The target is a MoaD/ThiS family protein from Spartinivicinus, possibly a single domain of it. Its site spans strands, neighbouring loops and the C-terminal tail, with helical residues at the edges.

Target sequence: MDLEVKLFGPLRMQAGADSFKIKLTNNNLSSAINQLSHLNELKDTLIRPDGELCQSVIYLIGNEQVNIEDNPVFQQGDVLTLLAPISGG

Starting binder sequence: NEEKKYKRAIRLFRVFLRLIDDNEEEVKEHGYSDEVKDLVKRAKKFHKRVLVKLEAKKVKNISKVASEAVKNMLDFLEKFEKLKAKEN

Co-folded model of the target and the binder:
């Protein structure tokens, strides 16, 4: 399935786009984050130097905050938004 | 459980305040209009007020407050980007 990923602020500058689409093999949040963490534009935002996921990144599906621990499944037409402040890790 | 909801909401609002601070620094550097400055100021005041209540555990419906905050934050970010583009 195709997932739309939406960015704001500094992430738009890093990615060179306001939004983009990714193709998911598995339609869940953990798979999406894993795939996104392999993108050069996003990996330093999503992954800490120690290899763990950055705790300051907020994931939204539509208007709802979601967490990797809950590993929600995407529906058709869902938009994943990434929010990451510059000043936090 | 309710403690977990408070922790998630507090983290959410703290990240939102960091994002608002990032945008406020951009406003100062680029000298955007009073409309942009007021938008940032109102967003900051709203989220600070709610964060204080969350930290005091004085929120009746944490899930509703969190959902409304996400919507308000997304509206803020969209308006901020549109106003910046218009003022370029």
């Amino acid at each position: 399935m195709d997932l739309e990923v939406k960015l704001f602020g500094p992430l738009r500058m890093q990615a060179g786009a306001d939004s983009f689409k990714i193709k998911l093999t598995n339609n869940n949040l953990s798979s999406a984050i894993n795939q996104l963490s392999h993108l050069n534009e996003l990996k330093d935002t999503l992954i800490r130097p120690d290899g763990e996921l950055c705790q300051s990144v907020i994931y939204l599906i539509g208007n709802e905050q979601v967490n990797i621990e809950d590993n929600p499944v995407f529906q058709q037409g869902d938009v994943l938004t990434l929010l990451a402040p510059i000043s936090g890790g | 459980n309710e403690e977990k909801k408070y922790k998630r909401a507090i983290r959410l609002f703290r990240v939102f305040l960091r994002l608002i601070d990032d945008n406020e620094e951009e406003v100062k550097e680029h000298g955007y209009s009073d409309e942009v400055k007021d938008l940032v100021k109102r967003a900051k005041k709203f989220h600070k007020r709610v964060l204080v209540k969350l930290e005091a555990k004085k929120v009746k419906n944490i899930s509703k407050v969190a959902s409304e905050a996400v919507k308000n934050m997304l509206d803020f970010l969209e308006k901020f980007e549109k106003l910046k583009a218009k003022e370029n």

The 88-residue minibinder met this site with helices 1 and 3. All structures and effects here were computed, and none was measured. Each variant was made from, and compared with, the best design up to that point, called the reference. Mutations always refer to the binder.

The first variant paired L12E with L77F. Predicted direction of binding: sharply downward. In helix 1, Leu12 had rested against target Ile58 and Gln65, while Leu77 in helix 3 lay on target Phe8. The variant could not be placed with confidence. Burying a charge or crowding Phe8 could each be responsible.

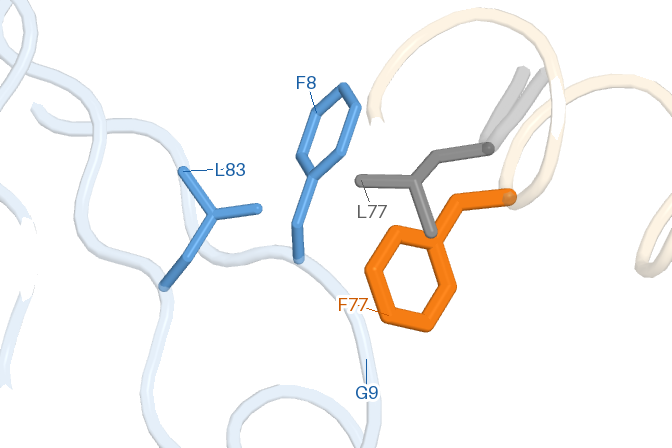
L77F near target Phe8, Gly9 and Leu83, with the old side chain gray, the new one orange and the target blue. Throughout, dashed lines are the polar contacts of just the one model drawn; the text follows the consensus of the predictions, so the two can differ.

With K82E, the binder may well bind just as before, by prediction. Neither side chain at this helix 3 position held a lasting target contact, which probably explains why reversing the charge mattered little.

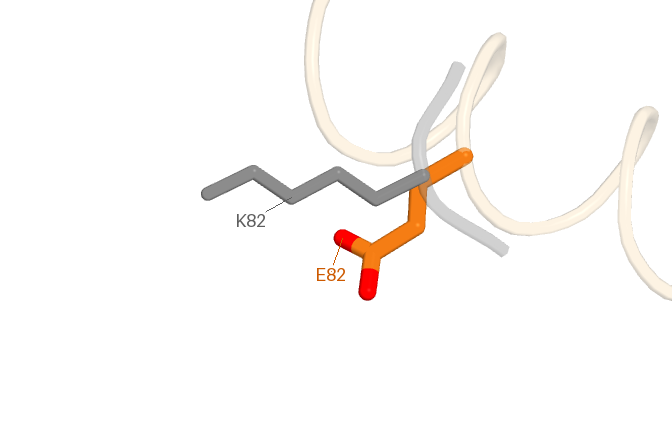
K82E, with no target residue close enough to draw.

With R11L in helix 1, the modelled association seemed to hold. Arg11 had hydrogen-bonded to the backbone of target Gln55, which leucine only grazed. Binder Val15 also exchanged target Pro85 for Ser56. The hydrogen bond was apparently dispensable here.

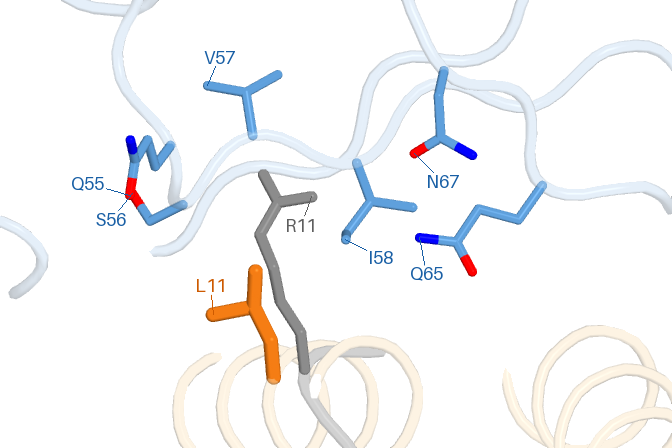
R11L beside target Gln55, Ser56 and Val57.

V70Y, in helix 3, sent predicted binding steeply downward. Val70 had fitted against target Leu60 and Asn63, and tyrosine left no reliable pose. The likely reason was too little room for an aromatic ring.

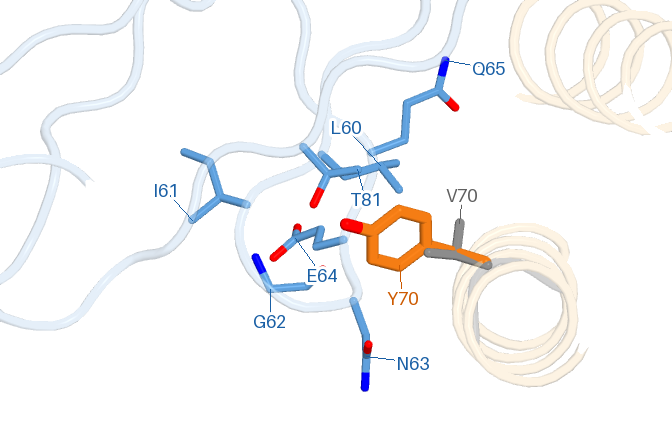
V70Y laid onto the earlier design's pose, near target Leu60, Gly62 and Asn63.

With E78Q, the binder was expected to bind much as before. Glu78 in helix 3 had formed a salt bridge with target Lys6 and leaned on target Phe8. Neutral glutamine kept only the Phe8 contact, suggesting that the charge pair contributed little.

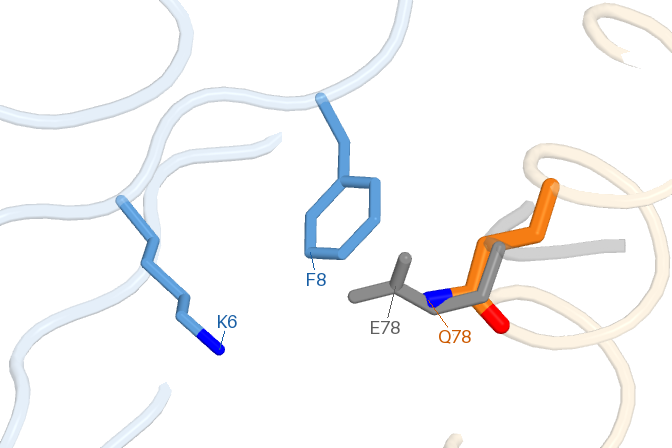
E78Q beside target Lys6 and Phe8.

With E78I, the computed association again seemed to hold. Isoleucine likewise gave up target Lys6 and stayed against target Phe8, so a more hydrophobic side chain offered no evident advantage.

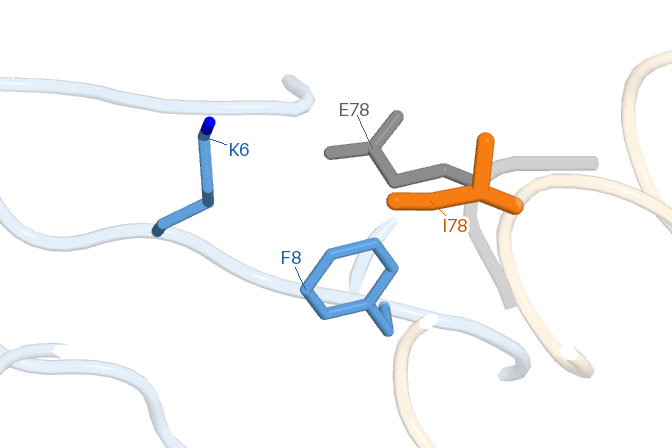
E78I beside target Lys6 and Phe8.

For L19Q with L77M, the predicted direction was downward. Leu19 in helix 1 had covered target Leu83 and Pro85, whereas glutamine merely brushed target Gly9 and Pro10. Met77 still reached target Phe8, but the binder shifted, separating its Asp22 from target Ile86 and its Leu74 from target Leu60. A polar amide probably suited the hydrophobic patch poorly, though L77M may have shared the blame.

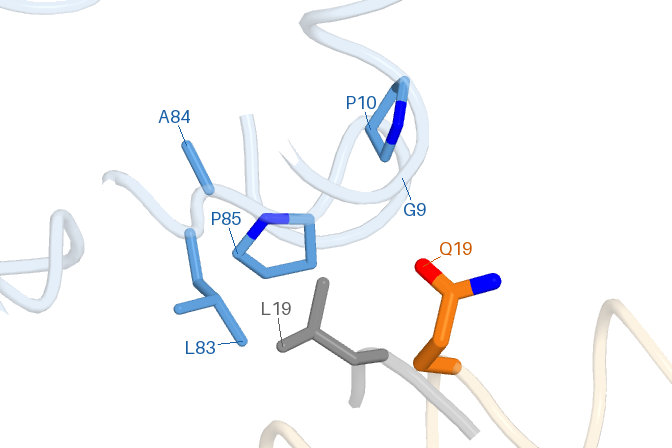
L19Q among target Gly9, Pro10, Leu83 and Pro85.

With E81D, the binder may well bind more avidly, according to the prediction, and this variant became the reference. Both acids at this helix 3 position formed a salt bridge with target Arg12, while the bridge from binder Glu78 to target Lys6 disappeared. The shorter aspartate may have held the arginine with less flexibility, but the contacts alone did not explain the gain.

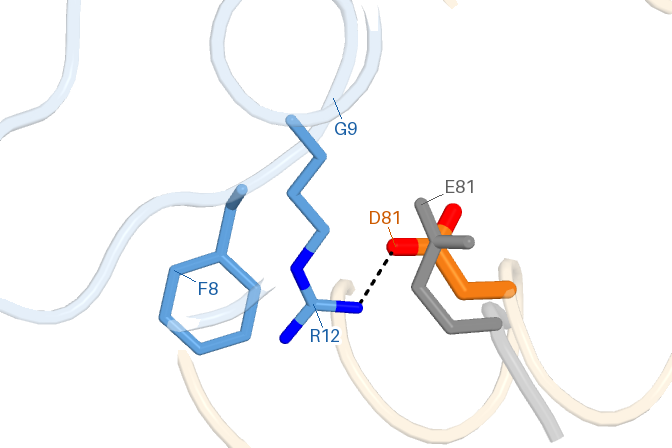
E81D near target Phe8, Gly9 and Arg12.

With L19W and D22V, both in helix 1, the modelled association seemed to deteriorate. Leucine had lain on target Leu83, Ala84 and Pro85; tryptophan kept Leu83 but otherwise spread to Phe8, Gly9 and Ile86. Valine still touched target Ile86, without the hydrogen bond that Asp22 had made to its backbone. Binder Arg8 and Arg11 also lost their polar links. Excess bulk, the missing hydrogen bond or both could account for the decline.

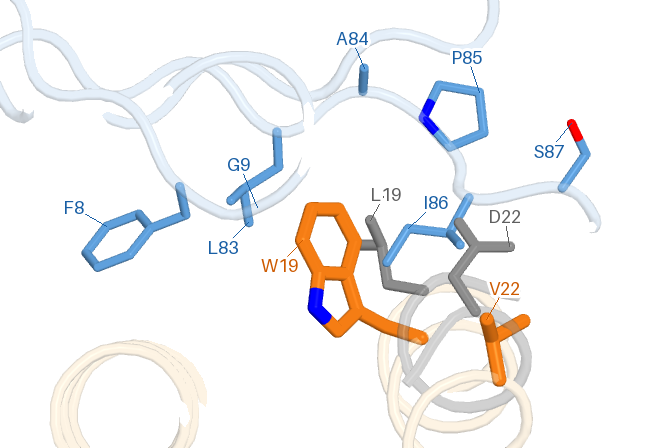
L19W and D22V near target Phe8, Leu83, Pro85 and Ile86.

R8N with D22E moved predicted binding upward, and both helix 1 mutations entered the reference. Arg8 had touched target Asn67 and paired with target Asp70. Asn8 instead made a backbone hydrogen bond to target Gln65, and binder Lys4 took over the salt bridge. The longer Glu22 preserved the packing and backbone hydrogen bond with target Ile86 and also reached Pro85. Meanwhile, binder Leu19 left target Leu83 and met Pro10. Neither mutation was tested alone, so the credit could not be divided.

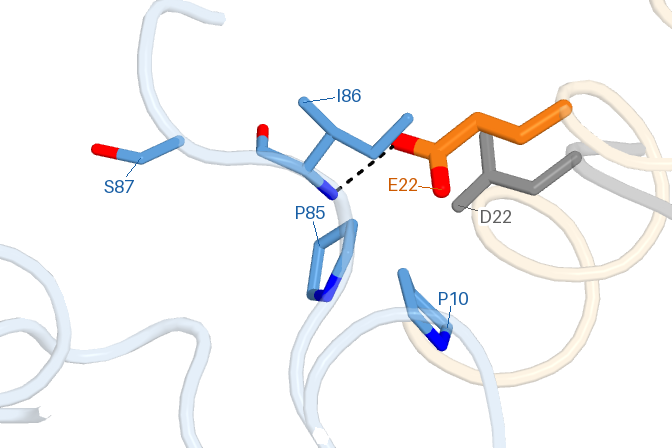
D22E beside target Pro85, Ile86 and Ser87.

With L19M, the binder was expected to bind more avidly, and the mutation was carried forward. Leucine had been touching target Pro10, Ala84 and Pro85. Methionine traded Pro10 for Leu83, and binder Arg18 gained a hydrogen bond to the backbone of target Gly88. A flexible, unbranched hydrophobic chain plausibly followed this surface more closely.

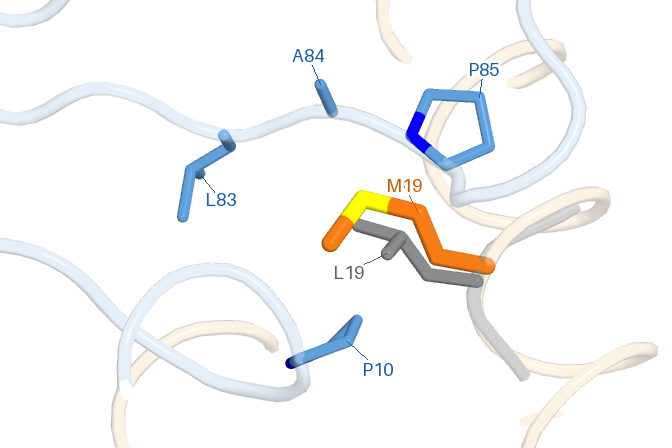
L19M among target Pro10, Leu83, Ala84 and Pro85.

With S67D in helix 3, the computed association seemed unchanged. Neither serine nor aspartate engaged the target consistently, so the added charge presumably faced solvent.

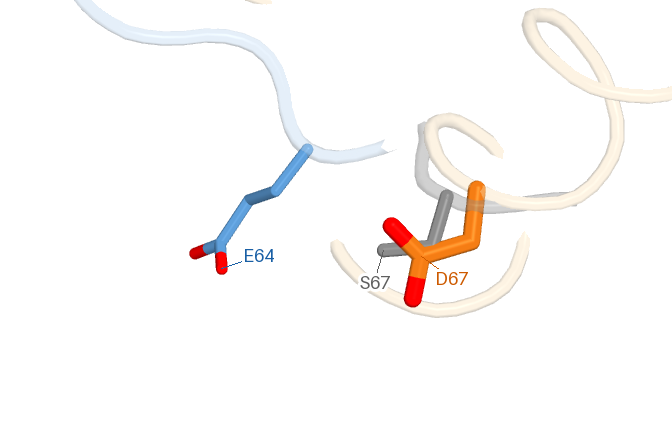
S67D near target Glu64.

For L77Y, the predicted direction was strongly downward. Leucine had sat on target Phe8, but tyrosine lay against target Gly9 and Pro10. Binder Leu74 lost target Leu83, and binder Glu78 lost both Phe8 and the salt bridge it had by then formed with target Arg12. The larger ring probably disturbed the seating of helix 3.

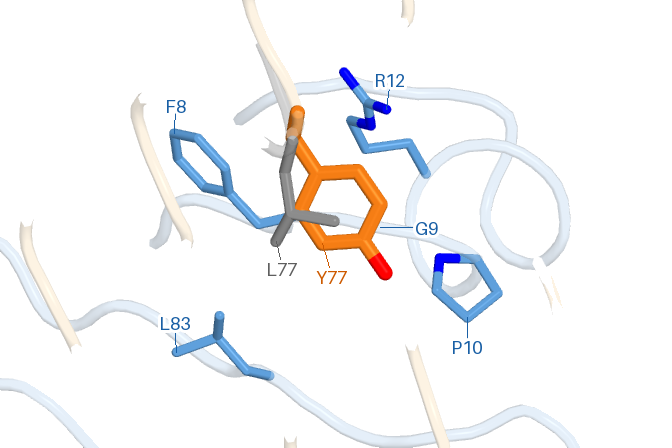
L77Y near target Phe8, Gly9 and Pro10.

With L77N, the binder may well bind far less avidly, as modelled. Asparagine still touched target Phe8, yet binder Leu74 and Glu78 suffered the same losses as with tyrosine. Touching the ring was apparently not enough, and the position seemed to need leucine's hydrophobic character as well as its size.

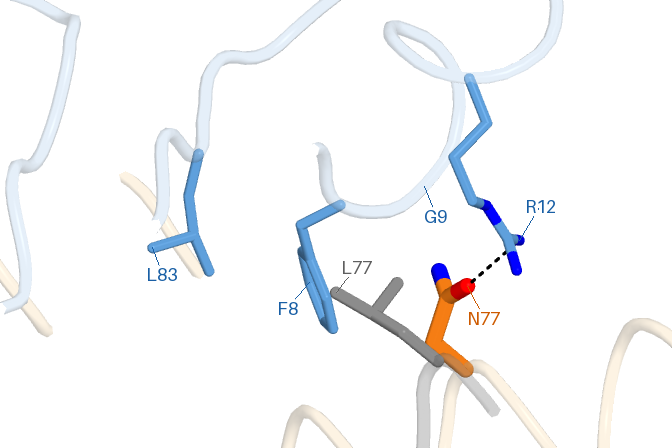
L77N near target Phe8, Gly9 and Leu83.

With M19A and E78Q, the predicted association seemed to deteriorate badly. Met19 had covered target Leu83, Ala84 and Pro85, and Glu78 had engaged target Phe8 and Arg12; no dependable pose remained. Since E78Q had been tolerated earlier, a gap left by alanine was the likelier cause, although that earlier test used a reference in which Glu78 paired with target Lys6.

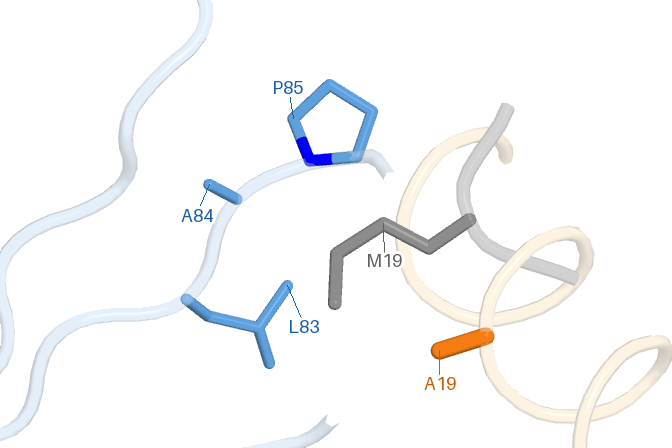
M19A beside target Leu83, Ala84 and Pro85.

E78D left predicted binding about level. Like glutamate, aspartate lay against target Phe8 and formed a salt bridge with target Arg12, so the shorter reach appeared sufficient.

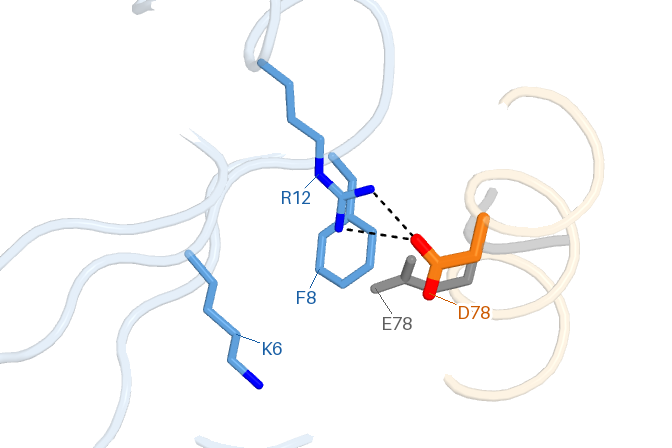
E78D near target Lys6, Phe8 and Arg12.

With M19F, the binder was expected to bind much less avidly. Phenylalanine kept methionine's contacts with target Leu83 and Ala84 but left Pro85 for Phe8 and Gly9. Further along helix 1, binder Lys4, Asn8 and Arg11 lost polar links to target Asp70, Gln65 and Val57, respectively. The rigid ring, which leaned the same way as tryptophan had, probably pushed the helix out of position.

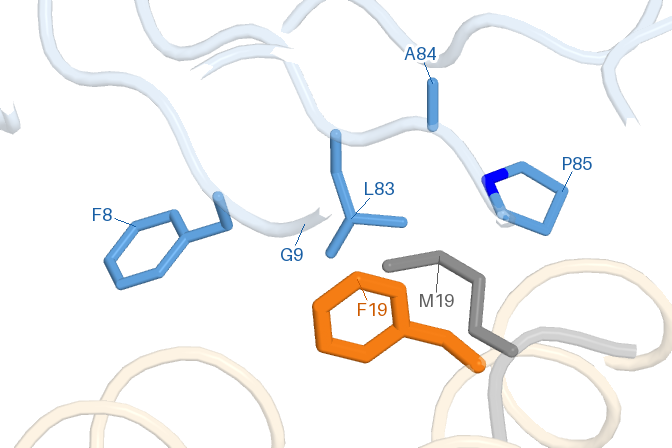
M19F among target Phe8, Gly9, Leu83, Ala84 and Pro85.

The best design overall carried R8N, L19M, D22E and E81D. Its interface was modelled with confidence, and its predicted binding was far better than that of the starting design.

Final binder sequence: NEEKKYKNAIRLFRVFLRMIDENEEEVKEHGYSDEVKDLVKRAKKFHKRVLVKLEAKKVKNISKVASEAVKNMLDFLEKFDKLKAKEN

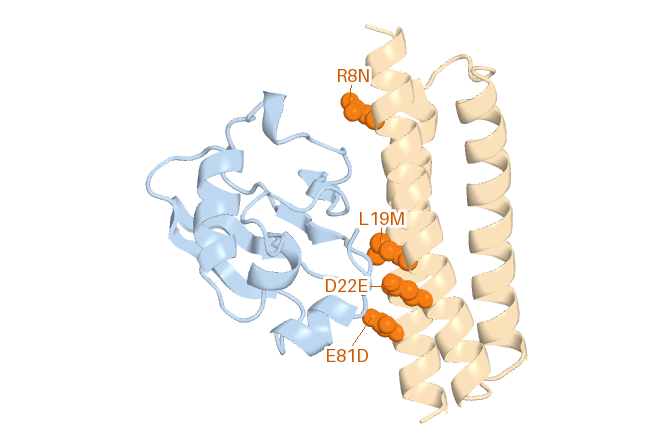
The final complex, with the target pale blue, the binder pale orange and side chains that differ from the start as orange spheres.

For this target, the predictions favored closely fitting aliphatic side chains at the centre of the interface. These were binder Met19 on target Leu83, Ala84 and Pro85, binder Leu77 on target Phe8, and binder Val70 on target Leu60 and Asn63. Binder Leu12, Val15, Phe16 and Leu74 completed the hydrophobic face, but none was tested individually.

Around that core, they favored a short acid at binder position 81 facing target Arg12. They also favored Asn8 and Glu22 as a pair, with the glutamate hydrogen-bonding to target Ile86 and Ser87 in the tail. Binder positions 11, 67, 78 and 82 tolerated the single mutations tried, and salt bridges were not all equally useful. The clearest things to avoid were aromatic rings at binder positions 19, 70 and 77, and a polar side chain at 77. On the weaker evidence of paired mutations, the predictions also argued against a small or polar residue at 19 and an acid at 12.